# Tuning a nanobody against a putative Se/S carrier domain

The target is a putative Se/S carrier protein-like domain-containing protein from Bacillota, possibly just one domain of it. The site combines a helix bearing exposed hydrophobic side chains with neighboring strands and loops.

Target sequence: MLSCVITFPSVYHAFRAKKILRENGILAELIPVPRELSASCEGLAAQVAEHEVDRAVEVLGAKGIAMLQKGVKLIQAY

Starting nanobody (VHH): EVQLVESGGGLVQAGGSLRLFCAASGFTVSDYFVAWLRQAPGKRREWVALINDEGETVYADSVKDRFTISRDNAKNTVSLQMNSLKPEDTAIYFCARFTRDNTPLWGQGTQVTVSS

Predicted complex (target, then binder):
């Protein structure tokens, strides 16, 4: 299954984002930011289904959550 | 003075177990997000595990189901139980405290070496 990630300025943003998405019926898993997306190894990303990523970004934006990358596809064997 | 001190590293055979400890002074671990990261020679530091202030955890895929991060509030420590160790787990393991501005406080690290 293809999946997309949303990345954030801090680990705090990532956890808040997961809670907001859950409250809006969007499943998100927090993972370390994939190396191809960040020089820093210290961040978390929210992994969401490709079909939900646009809605997830819209929901997070409406709640004022800062995001760095807003839905990047991961090419992995999940 | 705010400080993190890692301990518990050492040499262990592949398939073995080791428990790392991160002792905090100058702040209460349960008020912050605390993580373990690791760095092998010649490689970038990589994420291992995090525990947030509510006790929720996140793991790197490569360690999931083998490593467990936990917090002991009475001892003001965070620990990392490492089971089923592999040679690729060899690294210096760092404990880090994150604040809301994402400025980490780092310990000096503890060496873990897994022999085949």
């Amino acid at each position: 299954m293809l999946s997309c990630v949303i990345t954030f300025p801090s680990v705090y943003h990532a956890f808040r984002a997961k809670k907001i998405l859950r409250e809006n019926g969007i499943l998100a898993e927090l993972i370390p930011v994939p190396r191809e997306l960040s020089a820093s190894c210290e961040g978390l990303a929210a992994q969401v289904a490709e079909h939900e990523v646009d809605r997830a970004v819209e929901v997070l934006g409406a709640k004022g959550i800062a995001m760095l990358q807003k839905g990047v596809k991961l090419i992995q064997a999940y | 003075e705010v400080q993190l001190v890692e301990s518990g590293g050492g040499l262990v055979q592949a398939g073995g177990s080791l428990r790392l400890f991160c002792a905090a002074s100058g702040f209460t671990v349960s008020d912050y997000f605390v993580a373990w990261l690791r760095q092998a020679p010649g490689k970038r530091r990589e994420w291992v595990a995090l525990i947030n202030d509510e006790g929720e955890t996140v793991y790197a895929d490569s360690v999931k189901d083998r490593f467990t991060i936990s917090r002991d509030n009475a001892k003001n420590t965070v620990s990392l139980q490492m089971n089923s160790l592999k040679p690729e787990d060899t690294a210096i393991y760092f404990c880090a405290r994150f604040t809301r501005d994402n400025t980490p406080l780092w310990g000096q690290g503890t060496q873990v070496t897994v022999s085949s």

All structures and binding effects here come from computation, with nothing measured. Numbering runs sequentially along each chain and follows no antibody scheme.

At the start, the target helix presents V11, Y12 and F15 to binder F33 in CDR1. The binder's CDR2 gathers around target F15, its CDR3 reaches target Y12, and its framework meets the target loop carrying C41 and E42. Each variant is made from the parent, meaning the best design so far, and is compared with it. All edits are in the binder.

## The CDRs around the target helix

F33R+N52I is predicted to bind far worse. In the parent, binder F33 rests against target V11, Y12 and F15, while N52 in CDR2 also meets F15. The variant cannot be placed reliably, so its contacts are unknown, but a charged arginine plausibly suits that hydrophobic patch poorly.

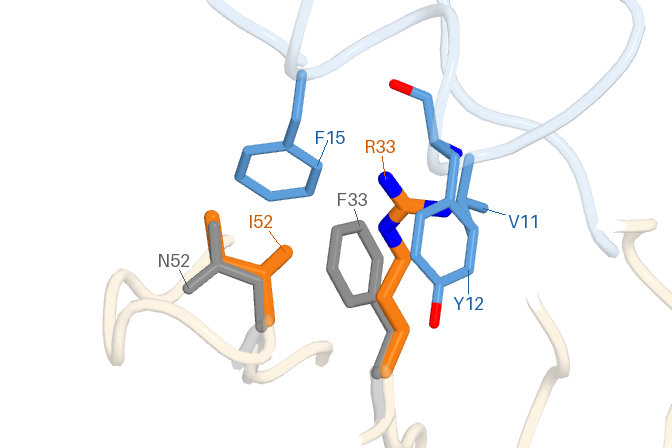
F33R+N52I overlaid on the parent's pose near target V11, Y12 and F15, with old side chains gray, new ones orange and target residues blue. The close-ups each come from a single predicted structure, whose polar contacts are dashed; some don't hold up in repeat predictions, and the text doesn't count them.

F33H+F98Y also ranks far worse. Binder F98 in CDR3 normally contacts target V11 and E42, with a backbone hydrogen bond to Y12. Both edits keep a ring but add polarity near target V11, which may be costly to bury, though there is no dependable model to check this against.

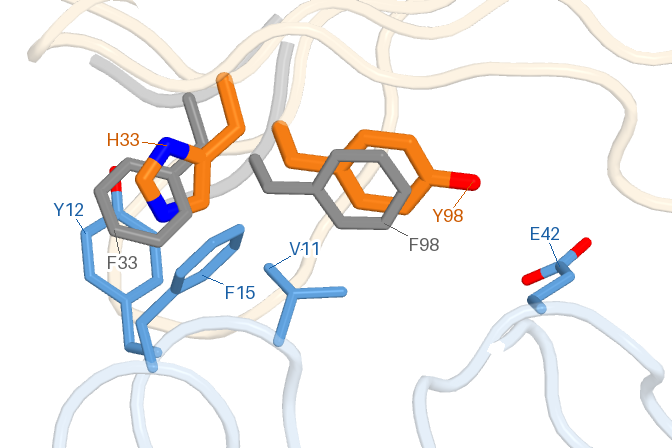
F33H+F98Y with target V11, Y12, F15 and E42.

L50M+N52F+T99V is expected to be a much weaker binder. The parent's L50, in CDR2, touches target V11 and F15, whereas its T99 in CDR3 only grazes Y12. The new binding geometry is uncertain. A longer methionine and a bulky phenylalanine could crowd target F15.

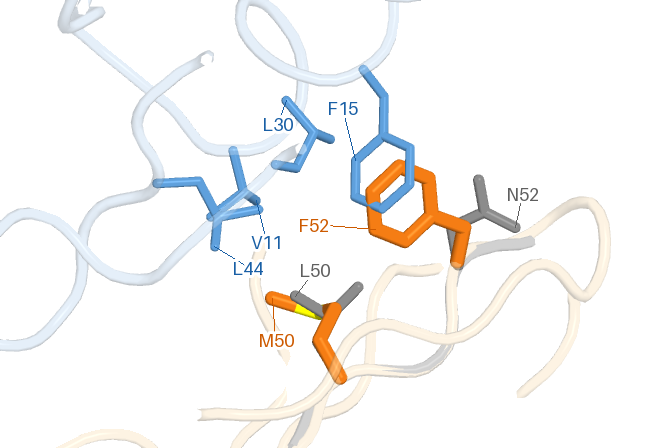
L50M+N52F overlaid on the parent's pose, with target V11, F15, L30 and L44.

F98W+T99F ranks worse. It enlarges adjacent CDR3 residues, one originally against target V11 and E42 and the other at the edge of Y12. No convincing arrangement emerges, so a shortage of room is only a guess. The starting design remains the parent.

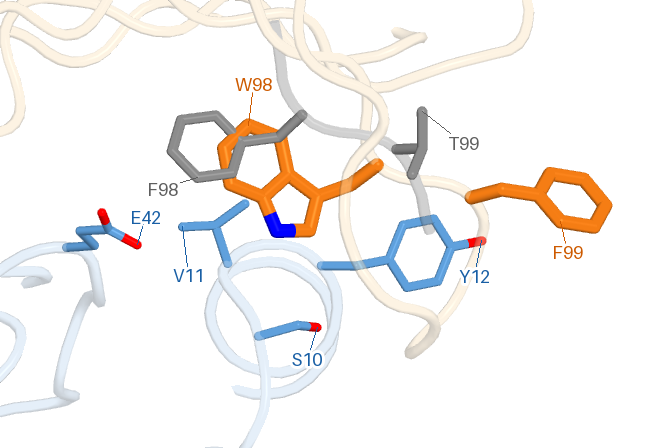
F98W+T99F with target S10, V11, Y12 and E42.

## Position 33 and the CDR3 loop

F33Y+T103N+P104H is predicted to bind better and becomes the parent. Binder Y33 keeps the contacts with target V11, Y12 and F15 and the backbone hydrogen bond to Y12, as one might expect from a ring that only gains a hydroxyl. In CDR3, position 103 still has no lasting contact, H104 skims target E42 as the proline did, and N102 loses its contact with target S10. These contacts do not explain the gain, and no single edit can claim it.

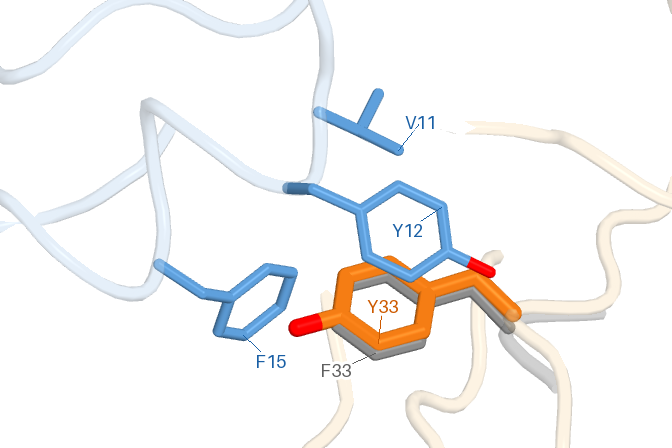
F33Y with target V11, Y12 and F15.

D31G+F98W+T99D is computed to be unfavorable. Binder W98 retains target V11 and the backbone bond to Y12 but loses E42. D99 brushes only target Y12, where threonine also brushed S10, and position 31 in CDR1 has no persistent contact either way. Both variants containing F98W fall behind, which suggests tryptophan fits poorly, although the added charge or a more flexible CDR1 could also matter.

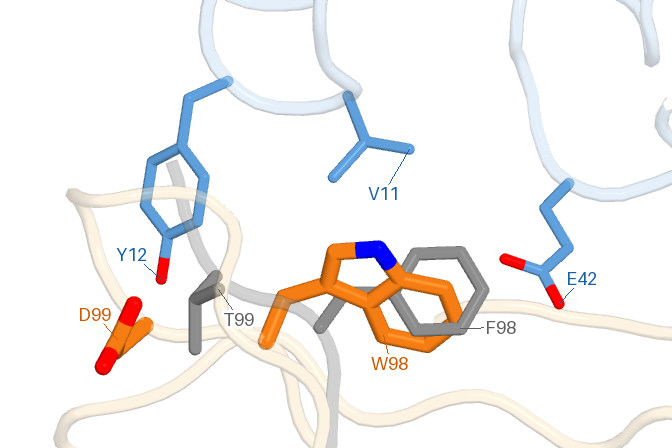
F98W+T99D with target V11, Y12 and E42.

Y33F+Y59M ranks better and is carried forward. The restored F33 meets the same helix residues as tyrosine, and M59 in CDR2 only grazes target P32, as Y59 did, so the contacts offer no clear cause. The parent now differs from the start by Y59M+T103N+P104H. As a group, then, these peripheral edits improve the ranking without help from position 33.

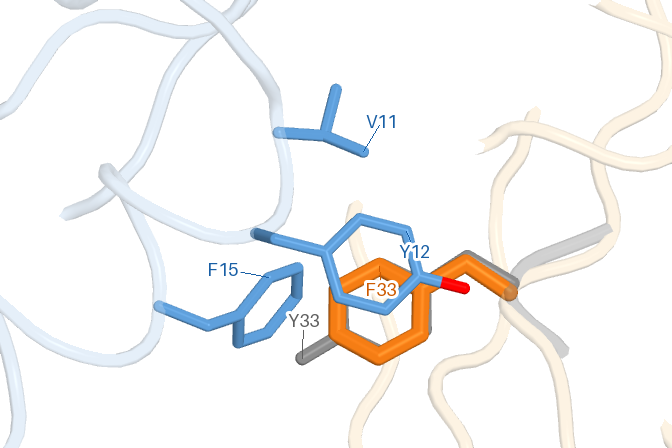
Y33F with target V11, Y12 and F15.

F33Y+R100F is predicted to destabilize the complex greatly. Position 33 keeps its contacts, while F100 in CDR3 holds arginine's contact with target Y12 and adds H13. Since Y33 has already appeared in an improved design, suspicion falls on losing R100. Its charge or flexible reach may matter, but the contacts do not show how.

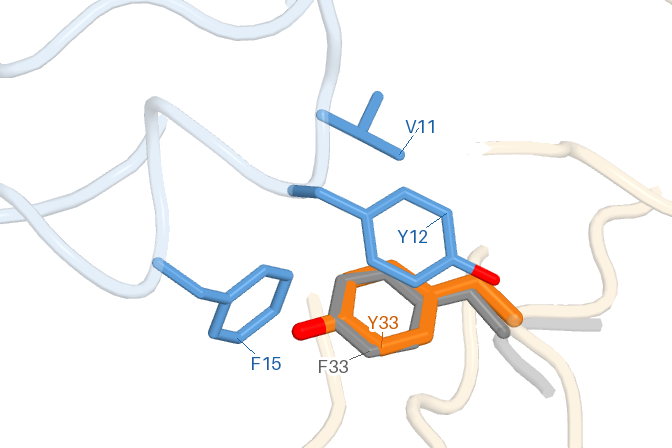
F33Y beside target V11, Y12 and F15.

F33I+R100Y ranks far worse. Binder I33 preserves the helix contacts, and Y100 lies against target Y12 while newly touching and hydrogen bonding to H13. Binder W47 gains a bond to the backbone of target G43, and binder L50 shifts from target V11 to L44. Extra contacts evidently do not guarantee a better prediction. Losing the ring at 33 or the arginine at 100 may outweigh them.

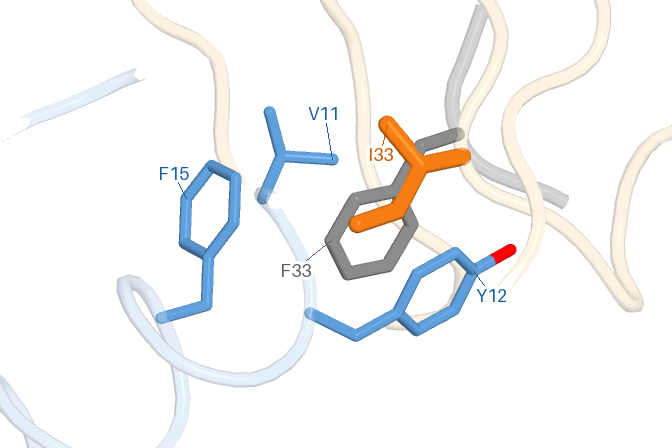
F33I with target V11, Y12 and F15.

F33Y+F98M is predicted to stabilize the complex, and both edits pass into the parent. Y33 keeps the usual helix contacts. M98 retains target V11 and the backbone bond to Y12 but gives up E42, while binder framework residues L37 and R45 pick up contact with target C41. Flexible, hydrophobic methionine may let the framework settle against that loop, though its effect is not isolated. W98 also lost E42, in a variant that ranked worse, so that loss alone cannot explain both outcomes.

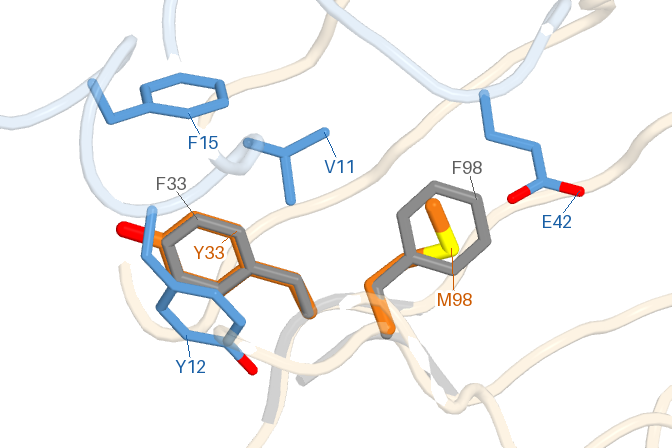
F33Y+F98M with target V11, Y12, F15 and E42.

## Around target F15 and P9

Y33V+V58P+N102G is expected to be a far weaker binder. V33 still reaches the helix, but P58 in CDR2 keeps only target F15, losing the strand residues L30 and L44 that valine covered. G102 drops asparagine's hydrogen bond to the backbone of target P9.

The framework rearranges too. Binder W47 leaves target V11 for I31 and a bond to the G43 backbone, binder R44 replaces L37 at target C41, and binder R45 loses a salt bridge to target E42. Thinner hydrophobic coverage and lost polar contacts probably both contribute.

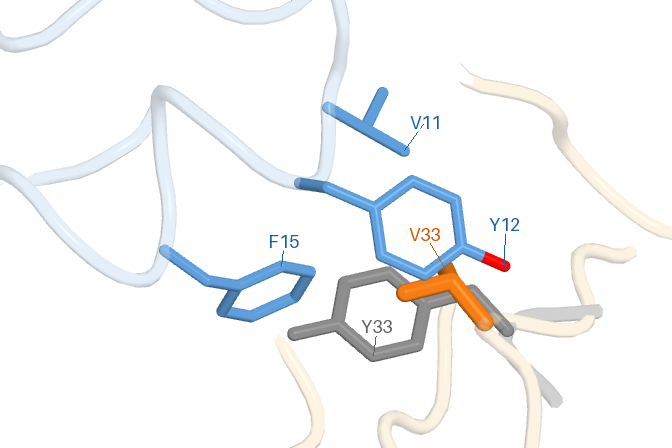
Y33V with target V11, Y12 and F15.

Y33W+E56H is computed to be strongly unfavorable. In the parent, both Y33 and the CDR2 residue E56 lean on target F15. The variant has no trustworthy placement. Tryptophan may be too large for a spot that accepts phenylalanine or tyrosine, and removing the negative charge at 56 could add to the cost.

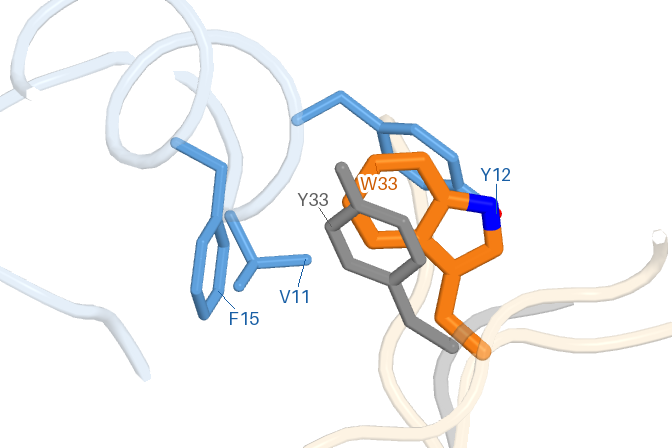
Y33W with target V11, Y12 and F15.

N52G+N102R is predicted to bind much worse. It removes the small amide beside target F15 and replaces the one bonded to the backbone of target P9 with a long, charged side chain. The resulting contacts are unresolved, but arginine seems unlikely to reproduce asparagine's short hydrogen-bonding reach.

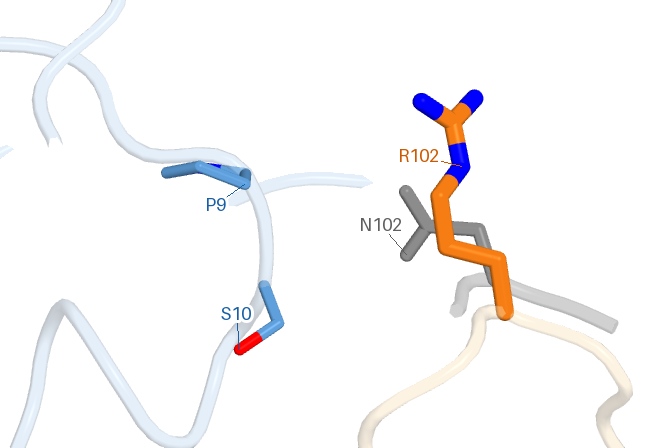
N102R with target P9 and S10.

Y33F+N52F ranks far worse. Both positions border target F15 in the parent, and the variant's orientation is uncertain. Because F33 serves well in earlier parents, N52F is the likelier cause, perhaps by forcing another ring into a space suited to asparagine.

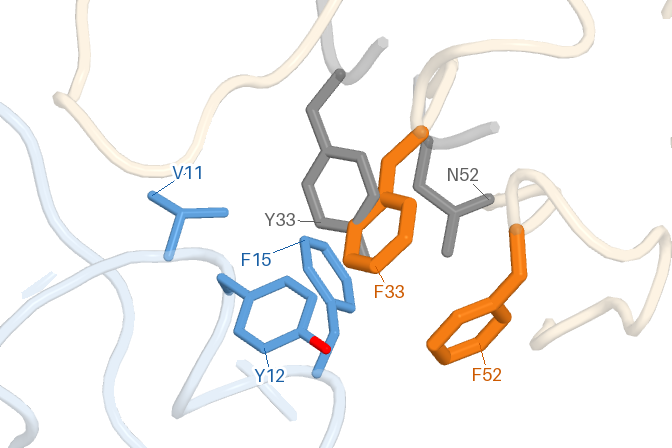
Y33F+N52F with target V11, Y12 and F15.

## CDR2 and CDR3 along the helix

L50Y+R100M+N102I is predicted to destabilize the complex severely. The original residues contact target V11 and F15, Y12, and the P9 backbone, respectively, and no reliable structure shows what replaces those contacts. Tyrosine could crowd the helix, methionine removes a charge, and isoleucine's side chain cannot hydrogen bond.

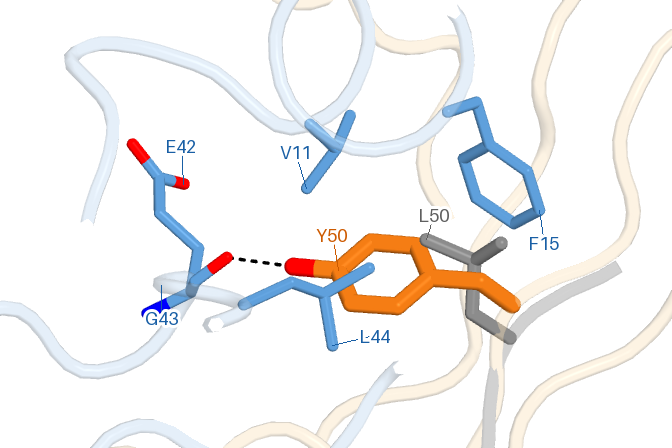
L50Y with target V11, F15, E42, G43 and L44.

Y33F+N52Y is expected to be a much weaker binder. It again puts a ring where binder N52 meets target F15, and again the complex cannot be modelled with confidence. The hydroxyl brings no rescue, consistent with a problem of shape. Glycine also appears in a poor variant, so simply going smaller looks unpromising.

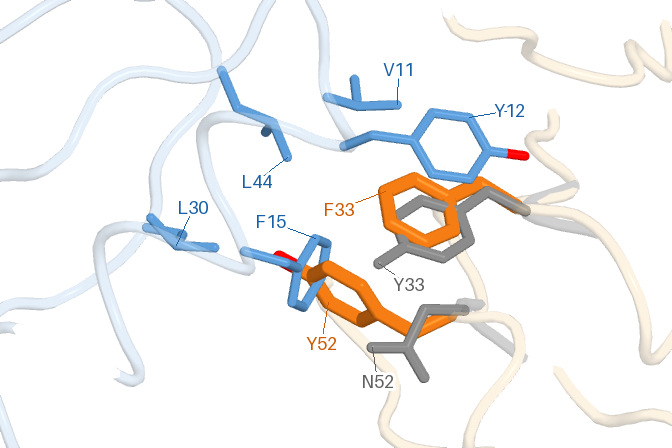
Y33F+N52Y overlaid on the parent's pose, with target V11, Y12, F15, L30 and L44.

Y33W+E56L+R100G is computed to be highly unfavorable. It enlarges the ring facing the helix, removes the acid beside target F15 and deletes the side chain lying against target Y12. Any of these could hurt, and the new contacts are too uncertain to distinguish them.

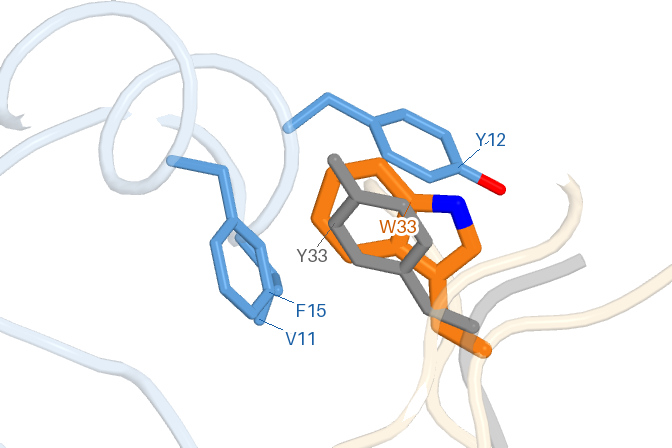
Y33W beside target V11, Y12 and F15.

L50T+V58T+R100N ranks far worse. In the parent, binder L50 and V58 together cover target V11, F15, L30 and L44. Threonines would bring hydroxyls onto that nonpolar surface, while asparagine would shorten the reach toward target Y12. Without a credible bound model, this remains an inference.

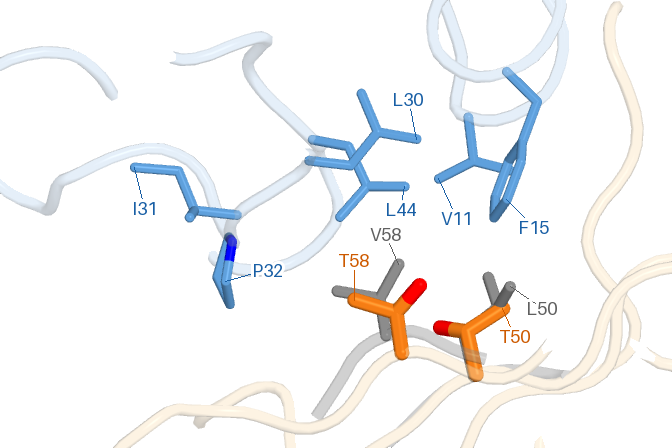
L50T+V58T overlaid on the parent's pose, with target V11, F15, L30, I31, P32 and L44.

L50T+R100S is predicted to bind far worse. Keeping binder V58 is thus not enough when small polar residues replace both the leucine against target V11 and F15 and the arginine against Y12. The binding mode is unresolved, and the effects of the two edits cannot be separated.

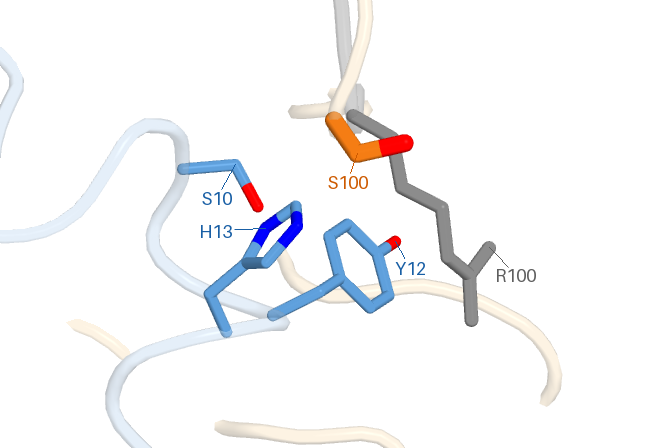
R100S overlaid on the parent's pose, with target S10, Y12 and H13.

## The whole interface

The best design is the parent established by F33Y+F98M, which carries F33Y+Y59M+F98M+T103N+P104H relative to the start. It ranks far better than the starting nanobody, and its interface is predicted with moderate confidence.

Final sequence: EVQLVESGGGLVQAGGSLRLFCAASGFTVSDYYVAWLRQAPGKRREWVALINDEGETVMADSVKDRFTISRDNAKNTVSLQMNSLKPEDTAIYFCARMTRDNNHLWGQGTQVTVSS

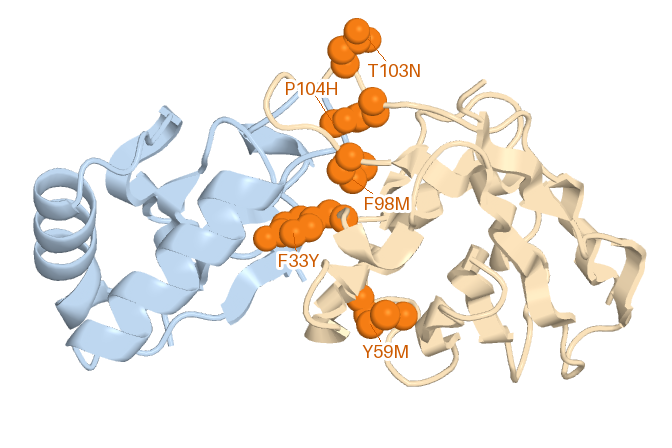
The final complex, with the target pale blue, the binder pale orange and side chains that differ from the start shown as orange spheres.

In this model, binder H104 touches and hydrogen bonds to target E42, which also meets binder W47 and W106 and forms a salt bridge with binder R45. The starting salt bridge from binder E56 to target R22 is absent, and binder R44 lies against target R35, a possible source of repulsion.

The predictions favor a close hydrophobic fit around target V11, Y12 and F15. On the binder, that means phenylalanine or tyrosine at 33, aliphatic L50 and V58, and methionine or phenylalanine at 98, with methionine in the best design. Around that core they favor keeping compact N52 and acidic E56 beside target F15, long, charged R100 against target Y12, and N102 as a hydrogen bond donor to the target P9 backbone. Binder framework residues L37, R45, W47 and W106 cover the loop at target C41 and E42, though no edit tests them.

The predictions disfavor variants with arginine, histidine, branched aliphatics or tryptophan at binder position 33, tryptophan at 98, bulky residues or glycine at 52, and any tested replacement of L50, E56, V58, R100 or N102. Because every variant combines edits, these are patterns across designs, and each position's own contribution remains an inference.